# Changes to a nanobody against a Dabb family protein

The target is a Dabb family protein from Acidimicrobiia, possibly a single domain of it: MIHHVVMFRFRDGVTDDQVTGMHRAITAMPDAIDTIVEYRCGADLDLTDGTWDYALVGSFRTWDDYEVYRDHPVHQSILSDVISPLVAEKARVQFET

The starting nanobody, numbered sequentially along its chain: QVQLVESGGGLVRTGGSLRLSCAASGSDSFFVATKWYRQAPGLQREWIATINILGFAEYASSVEGRFTGSRENEETVYLYLNNLEPEDTAVYYCEVLDVLRAETYWGQGTQVTVSS

Modelled complex:
Amino acid sequence: MIHHVVMFRFRDGVTDDQVTGMHRAITAMPDAIDTIVEYRCGADLDLTDGTWDYALVGSFRTWDDYEVYRDHPVHQSILSDVISPLVAEKARVQFET
Amino acid sequence: QVQLVESGGGLVRTGGSLRLSCAASGSDSFFVATKWYRQAPGLQREWIATINILGFAEYASSVEGRFTGSRENEETVYLYLNNLEPEDTAVYYCEVLDVLRAETYWGQGTQVTVSS
């Protein structure tokens, strides 16, 4: 099982409504991309200092299945058209279980 | 079914303005952005603008500062074409991706003609 983890920090001035709209678009990905086994995402709880603003975890059976997701037109469109305008920084890690 | 219709083209003099519209609808569809392209005779289709569902807009360098996009609602976007030049003469198309079906749709196109 391959796990793809991403965290975002938003640009200054990003609103809660914009984050909600981005979240709606991100949560549509499992419906469009059959290789996603599990997909969890959400905004930070704002309960401790030093946290990032948003995270997602996607799980895939194989690296090839992750590559289908990575290169999928739906993923590319949501990334470039919806996520990128809001995000100042991102961090990623990928691990296997 | 996805329905995608451009309108607002026409004949205008150099320095003039037009407002194009793109209306996209469909049962069980979800569109996250509307993209504008244009195609002059004998040339390749050129991306000119993207207006996303959050109201953000991005422009090609060839039109930045002259063209402005806005979103009326989830279905309809406008593209305001200002300070038009003869080189802007083209058929203008909008494109949407239905993210739930993973399918791209194009409108029929609307002609813009800029005369000297």

All structures here are models, and every effect on binding is a computed estimate with no experiment behind it.

## N52W, F56L and V99T

With N52W, F56L and V99T, computed binding goes down sharply. In the starting nanobody, CDR2's Asn52 hydrogen-bonds to the backbone of target Asp81 and Phe56 rests on target Gln18, Pro85 and Leu86. CDR3's Val99 touches target Val74 and Ile78. The variant has no reliable pose, so the cause is uncertain, though a bulky tryptophan is unlikely to mimic asparagine's hydrogen bond.

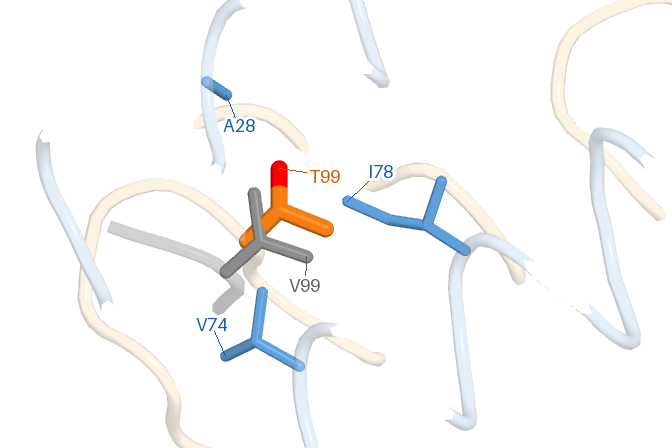
V99T laid onto the starting pose near target Ala28, Val74 and Ile78, with the old side chain gray, the new one orange and target residues blue. Each close-up shows one of several predicted models, with close polar atoms joined by dashes; a bond that most other predictions lack is treated as absent in the text.

## F30Y, A57T and L100Y

The combination of F30Y, A57T and L100Y is predicted to be beneficial and becomes the running best. In CDR1, Tyr30 keeps phenylalanine's packing on target Arg24, Ala25 and Ala28 and adds a hydrogen bond to the Ala25 backbone. Tyr100 settles against target Ala28 and Asp31, which leucine only grazed. Position 57 makes no lasting contact either way, so the tyrosines are the likelier contributors.

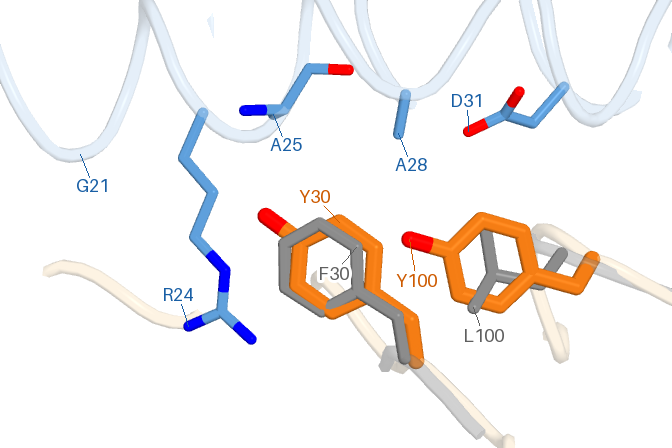
F30Y and L100Y beside target Arg24, Ala25, Ala28 and Asp31.

## K35R, L54F and V99A

K35R, L54F and V99A give a variant far inferior to the running best by the score. Arg35 preserves lysine's salt bridge to target Asp81, Phe54 adds target Gln18, Met22 and Val82 to leucine's contacts, and position 99 stays marginal. Meanwhile Tyr30 leaves target Ala28 and shifts its hydrogen bond from Ala25 to Gly21. That rearrangement may matter, but the contacts do not clearly explain so large a drop.

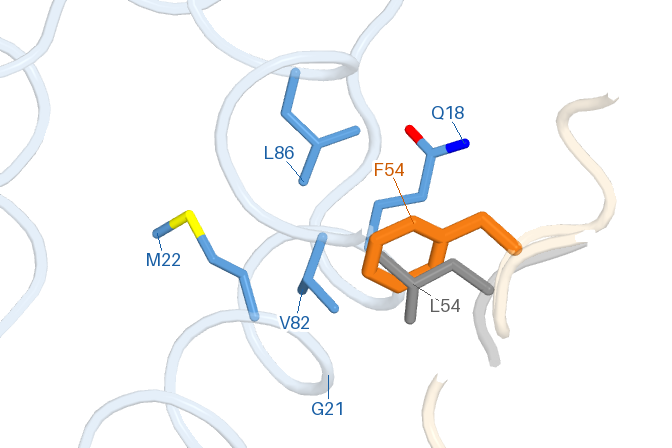
L54F among target Gln18, Gly21, Met22, Val82 and Leu86.

## Y30T, F56W and L97W

Computed binding goes down steeply with Y30T, F56W and L97W, and the model cannot place the nanobody with confidence. Threonine is probably too short to reproduce Tyr30's packing and hydrogen bond. The tryptophans also add bulk where Phe56 met target Pro85 and Leu86 and where Leu97 met target Val74.

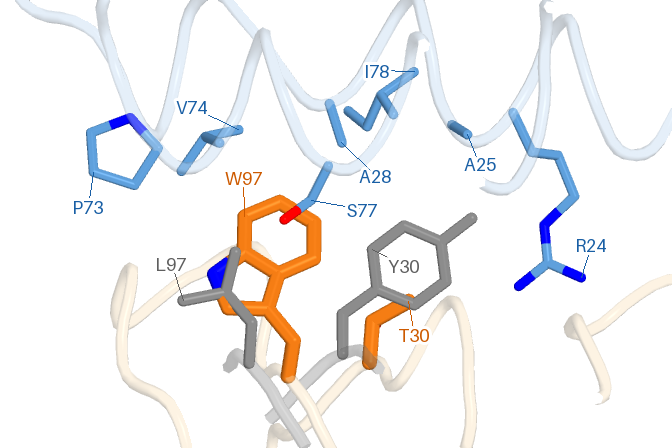
L97W and Y30T with target Arg24, Ala25, Ala28, Val74 and Ser77.

## I53M and L54F

The CDR2 pair I53M and L54F is superior by the score, and both changes carry forward. Met53 reaches target Gly21 and Val82, whereas isoleucine had no steady partner. Phe54 retains target Gly21 and Leu86 and adds Gln18 and Val82. Glycine leaves room on a helix face, which a broad ring can plausibly fill.

The gain comes even though framework Glu74 loses its salt bridge to target Arg24 and Tyr100 leaves target Asp31. It also suggests that L54F alone did not sink the earlier variant containing it.

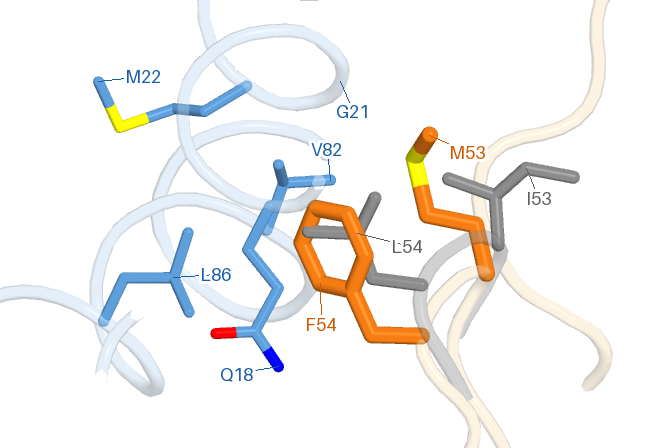
L54F and I53M against target Gln18, Gly21, Val82 and Leu86.

## T50K, F54R and Y100V

T50K, F54R and Y100V are predicted to be strongly deleterious, leaving no trustworthy pose. Arg54 would bring a charge into the largely nonpolar patch that Phe54 covers, a plausible reason for the loss. However, Lys50 also replaces a threonine just brushing target Asp81, and Val100 removes a ring from target Ala28.

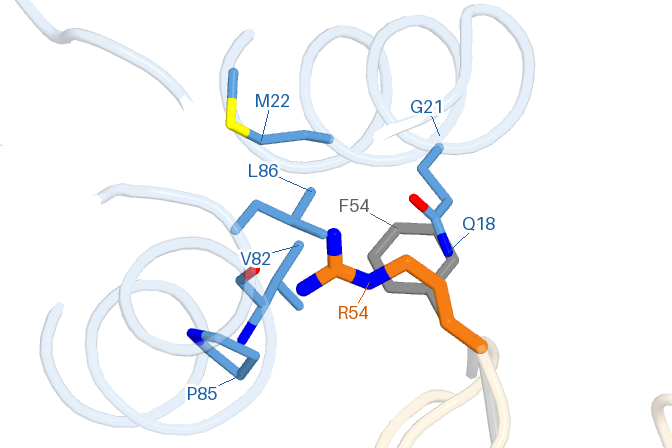
F54R laid onto the running best's pose near target Gln18, Gly21, Val82 and Leu86.

## Y30L and N52Q

With Y30L and N52Q, computed binding goes down. Leu30 still touches target Arg24 and Ala25 but gives up Ala28 and the hydrogen bond. The longer Gln52 bonds to the backbone of target Ser80 instead of Asp81, and Lys35 loses its salt bridge to Asp81. Gains elsewhere, including a backbone hydrogen bond between Met53 and target Asp81, apparently fail to compensate.

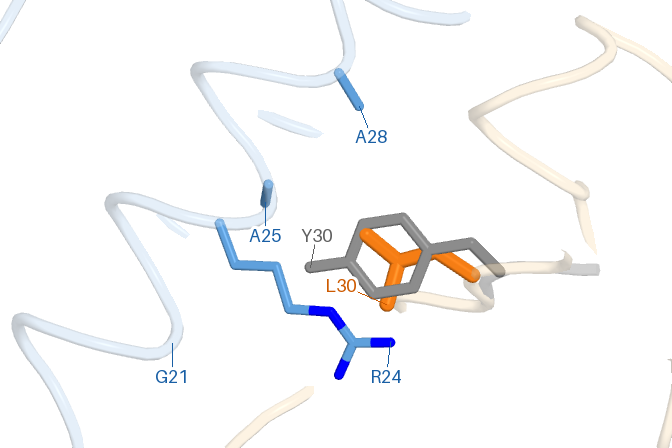
Y30L beside target Arg24, Ala25 and Ala28.

## T50D and Y100T

The variant carrying T50D and Y100T is inferior by the score. Asp50 puts a negative charge close to target Asp81, where repulsion is expected. Thr100 lacks a steady contact, while tyrosine lay against target Ala28. Either could account for the decline.

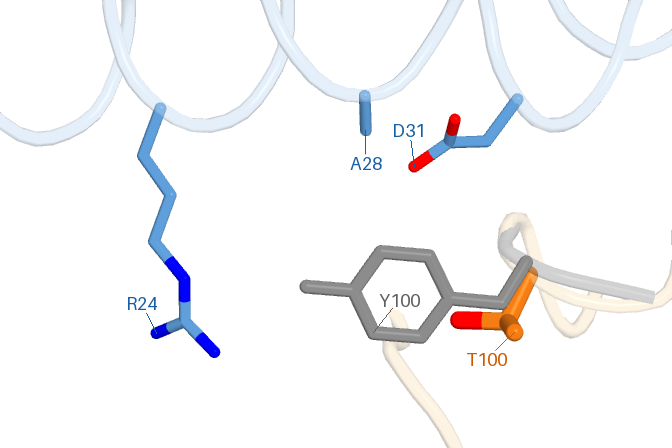
Y100T near target Arg24, Ala28 and Asp31.

## Y30F and L97W

Together, Y30F and L97W are predicted to be deleterious. Without the hydroxyl, Phe30 loses the hydrogen bond to target Ala25, along with its packing on Ala28. Trp97 touches only target Val74, as leucine did, so its bulk buys no new partner. This supports a role for Tyr30's hydroxyl without isolating it.

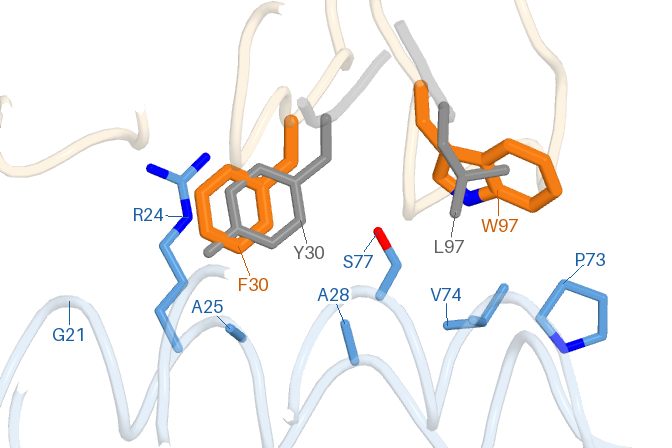
Y30F and L97W with target Arg24, Ala25, Ala28 and Val74.

## T34Q, F56I and L97F

Computed binding goes up with T34Q, F56I and L97F, making this the running best. Phe97 extends leucine's contact with target Val74 to Pro73 and Ser77, and nearby Val99 now packs on target Ile78. Ile56 keeps target Pro85 but releases Gln18 and Leu86, while position 34 has no steady contact before or after. Better CDR3 packing is one possible explanation, though the three contributions are not separated.

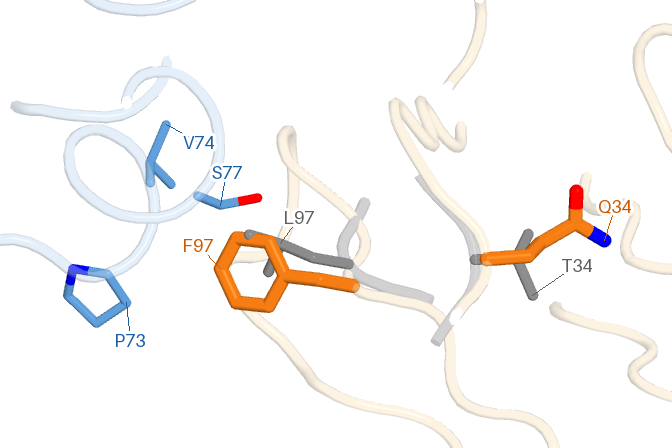
L97F and T34Q, with target Pro73, Val74 and Ser77.

## F54V and I56M

F54V with I56M proves inferior by the score. Val54 holds on to target Gln18 and Gly21 but no longer reaches Val82 or Leu86. Met56 picks up Leu86 alongside target Pro85, seemingly too little to replace a ring that spanned both helical stretches.

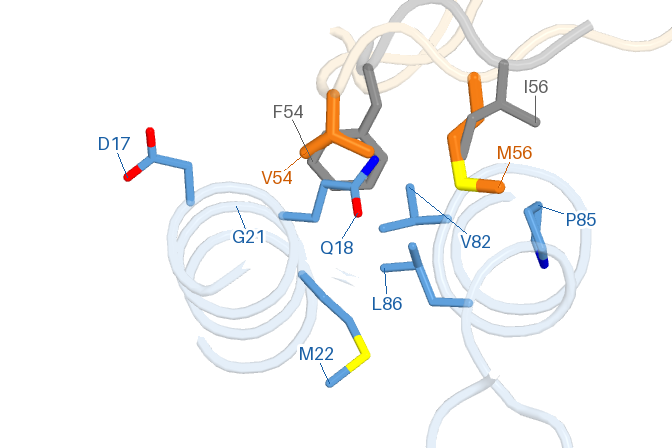
F54V and I56M near target Gln18, Gly21, Val82, Pro85 and Leu86.

## M53L and F97L

M53L and F97L are predicted to be roughly neutral, and the running best stands. Leu53 keeps target Val82 but loses Gly21. Leu97 retreats to target Val74 alone, and Val99 leaves target Ile78. These lost contacts cost little here, which cautions against crediting Phe97 alone for the earlier gain.

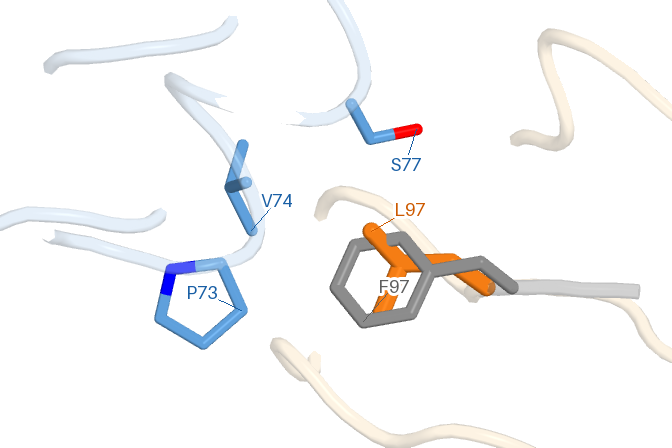
F97L beside target Pro73, Val74 and Ser77.

## Y30R, K35A and F97Y

Y30R, K35A and F97Y send computed binding far down. The pose shifts, with Arg30 only skimming target Arg24 and Ala25, and Ala35 unable to form the salt bridge to target Asp81. Tyr97 keeps phenylalanine's contacts and adds a hydrogen bond to the backbone of target Val74, so the two CDR1 changes are the stronger suspects.

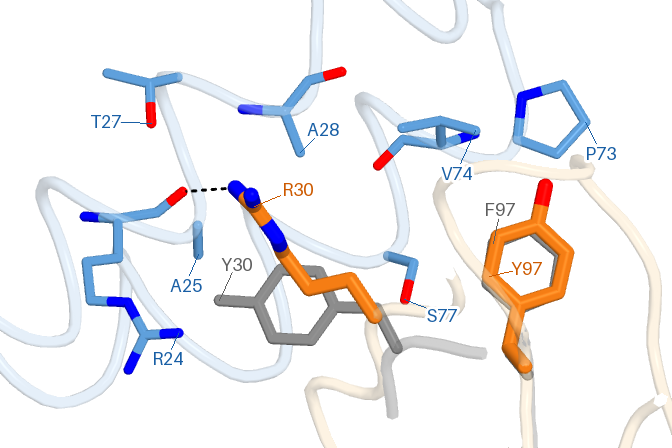
F97Y and Y30R with target Arg24, Ala25, Ala28, Pro73, Val74 and Ser77.

## Y30Q, A33N and K35Y

The CDR1 changes Y30Q, A33N and K35Y are predicted to be severely deleterious. No dependable pose emerges, so the explanation rests on the old contacts. The variant removes the ring lying on target Ala25 and Ala28, enlarges the alanine against target Asp81, and takes away the positive charge paired with that aspartate.

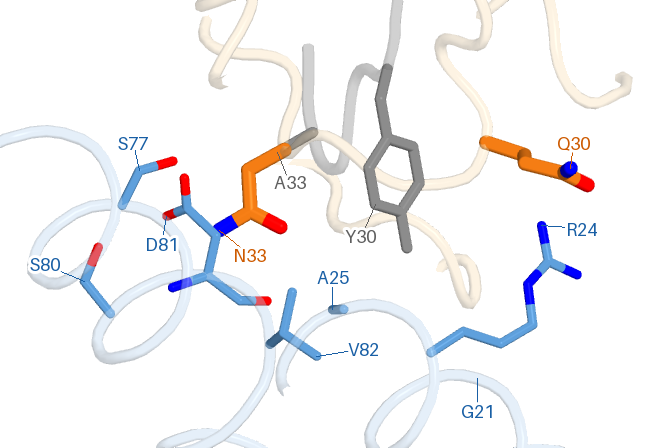
Y30Q and A33N laid onto the running best's pose near target Arg24, Ala25 and Asp81.

## A33L, F97L and A102Y

By the score, the variant with A33L, F97L and A102Y is greatly inferior, and its placement is uncertain. F97L was tolerated alongside M53L, which points toward the two enlarged alanines. Leu33 may crowd target Asp81, or Tyr102 may not fit where alanine lightly touched target His72 and Val74.

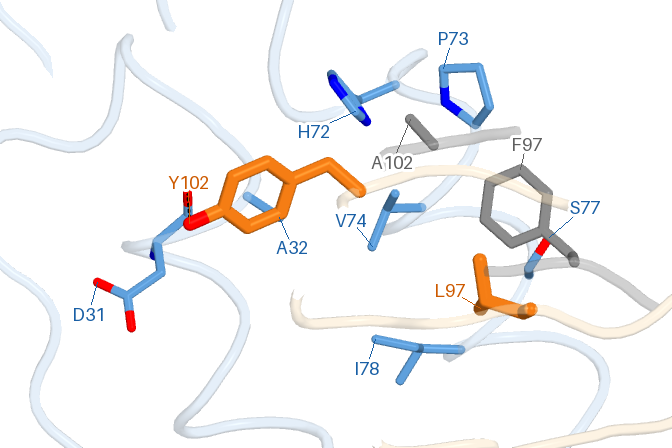
A102Y and F97L near target His72, Pro73, Val74 and Ser77.

## Y30D, A33F and I56L

Computed binding goes down heavily with Y30D, A33F and I56L. Asp30 trades tyrosine's contacts for a salt bridge to target Arg24, Phe33 presses on target Ser77 as well as Asp81, and Leu56 stays on target Pro85. The nanobody shifts, pulling Phe54 off target Gly21 and Phe97 off target Pro73 and Ser77, and bringing its Glu58 near the like-charged Asp81. The new salt bridge seems poor compensation for this disruption.

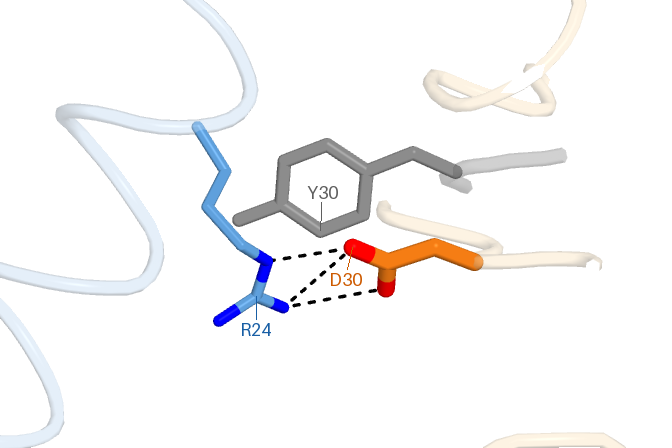
Y30D beside target Arg24, with the old binder laid onto the new pose.

## V32I, N52G and F97L

V32I, N52G and F97L are predicted to be highly deleterious as a set. Ile32 adds target Ser77 and Ile78 to valine's contact with Val82, and Leu97 again touches only target Val74. Gly52 loses the hydrogen bond to the backbone of target Asp81 and may loosen CDR2. That is a likely cause, although crowding by Ile32 remains possible.

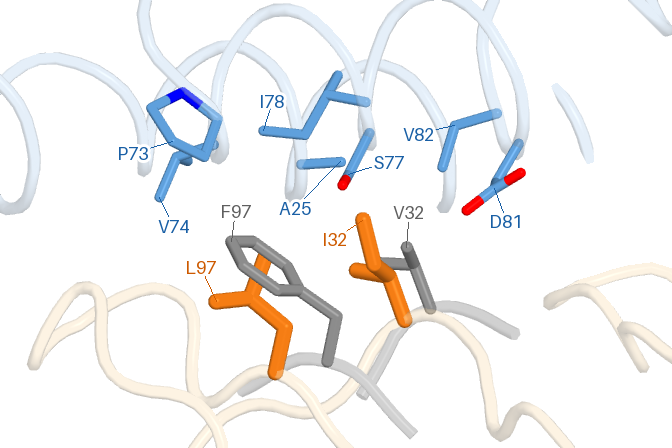
V32I and F97L with target Val74, Ser77, Ile78 and Val82.

## D28G, S29A and M53I

With D28G, S29A and M53I, computed binding is essentially unchanged, and the changes are not kept. Nanobody positions 28 and 29 have no steady contact in either form. Ile53 loses target Val82 and only grazes Gly21, while Phe54 gains target Met22 and Tyr100 gains target Ala28. Methionine therefore looks dispensable, hinting that Phe54 supplied more of their joint benefit.

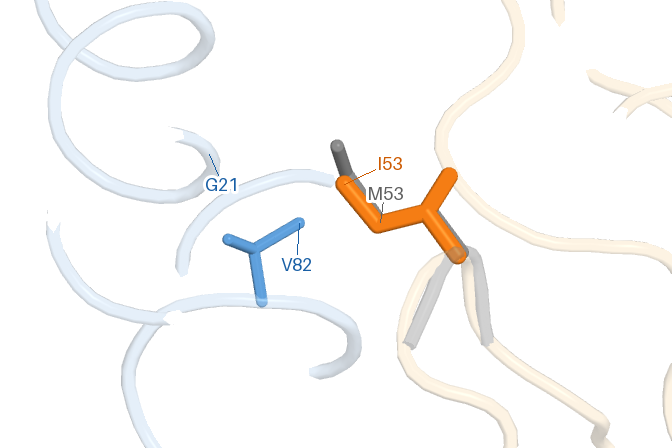
M53I near target Gly21 and Val82.

## V32Y and V99D

The pairing of V32Y and V99D is inferior by the score. Tyr32 spreads from target Val82 to Ala25 and Ile78, while Tyr30 loses its packing and hydrogen bond, suggesting that the two rings compete for space. Asp99 leaves target Ile78 for Val74 and hydrogen-bonds to Ser77, but placing a charge beside nonpolar residues may carry its own cost.

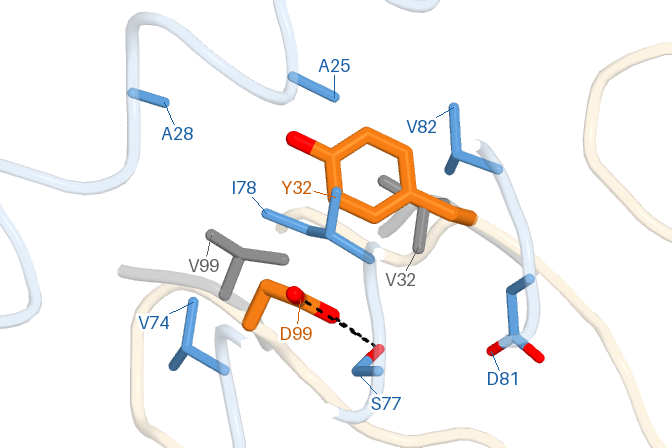
V32Y and V99D with target Ala25, Val74, Ser77, Ile78 and Val82.

## What the predictions favor

The best design overall carries F30Y, T34Q, I53M, L54F, F56I, A57T, L97F and L100Y. It is far superior to the start by the score, and its interface is modeled with confidence.

Its sequence is: QVQLVESGGGLVRTGGSLRLSCAASGSDSYFVAQKWYRQAPGLQREWIATINMFGITEYASSVEGRFTGSRENEETVYLYLNNLEPEDTAVYYCEVFDVYRAETYWGQGTQVTVSS

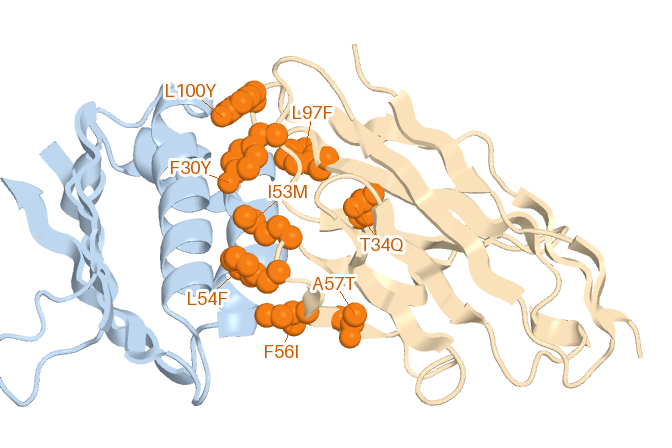
The whole final complex, with the target pale blue, the binder pale orange and side chains that differ from the start as orange spheres.

The predictions favor nonpolar coverage of the target's helices, supported by a few well-placed polar contacts. Since every variant combines changes, individual preferences remain inferences.

Two aromatic residues appear central. Nanobody Tyr30 lies on target Ala25 and Ala28 and hydrogen-bonds to the backbone, while Phe54 spans target Gln18, Gly21, Val82 and Leu86. Around target Asp81, the models favor Lys35 for the salt bridge, Asn52 for the backbone hydrogen bond and a small Ala33. Every variant that alters one of these three has lower computed binding.

The surrounding positions suit nonpolar side chains: a compact Val32 on target Val82, Ile56 on Pro85, Val99 on Ile78, and phenylalanine or leucine at 97 on Val74. Position 53 accepts methionine, leucine or isoleucine. Gln34, Thr57 and Tyr100 have no steady contact in the final model, so their roles are unresolved.

The predictions argue against replacing Tyr30, shrinking or charging Phe54, enlarging positions 32 and 33, or placing an acid near target Asp81. Extra contacts are not enough if they displace the ones already holding the nanobody in position.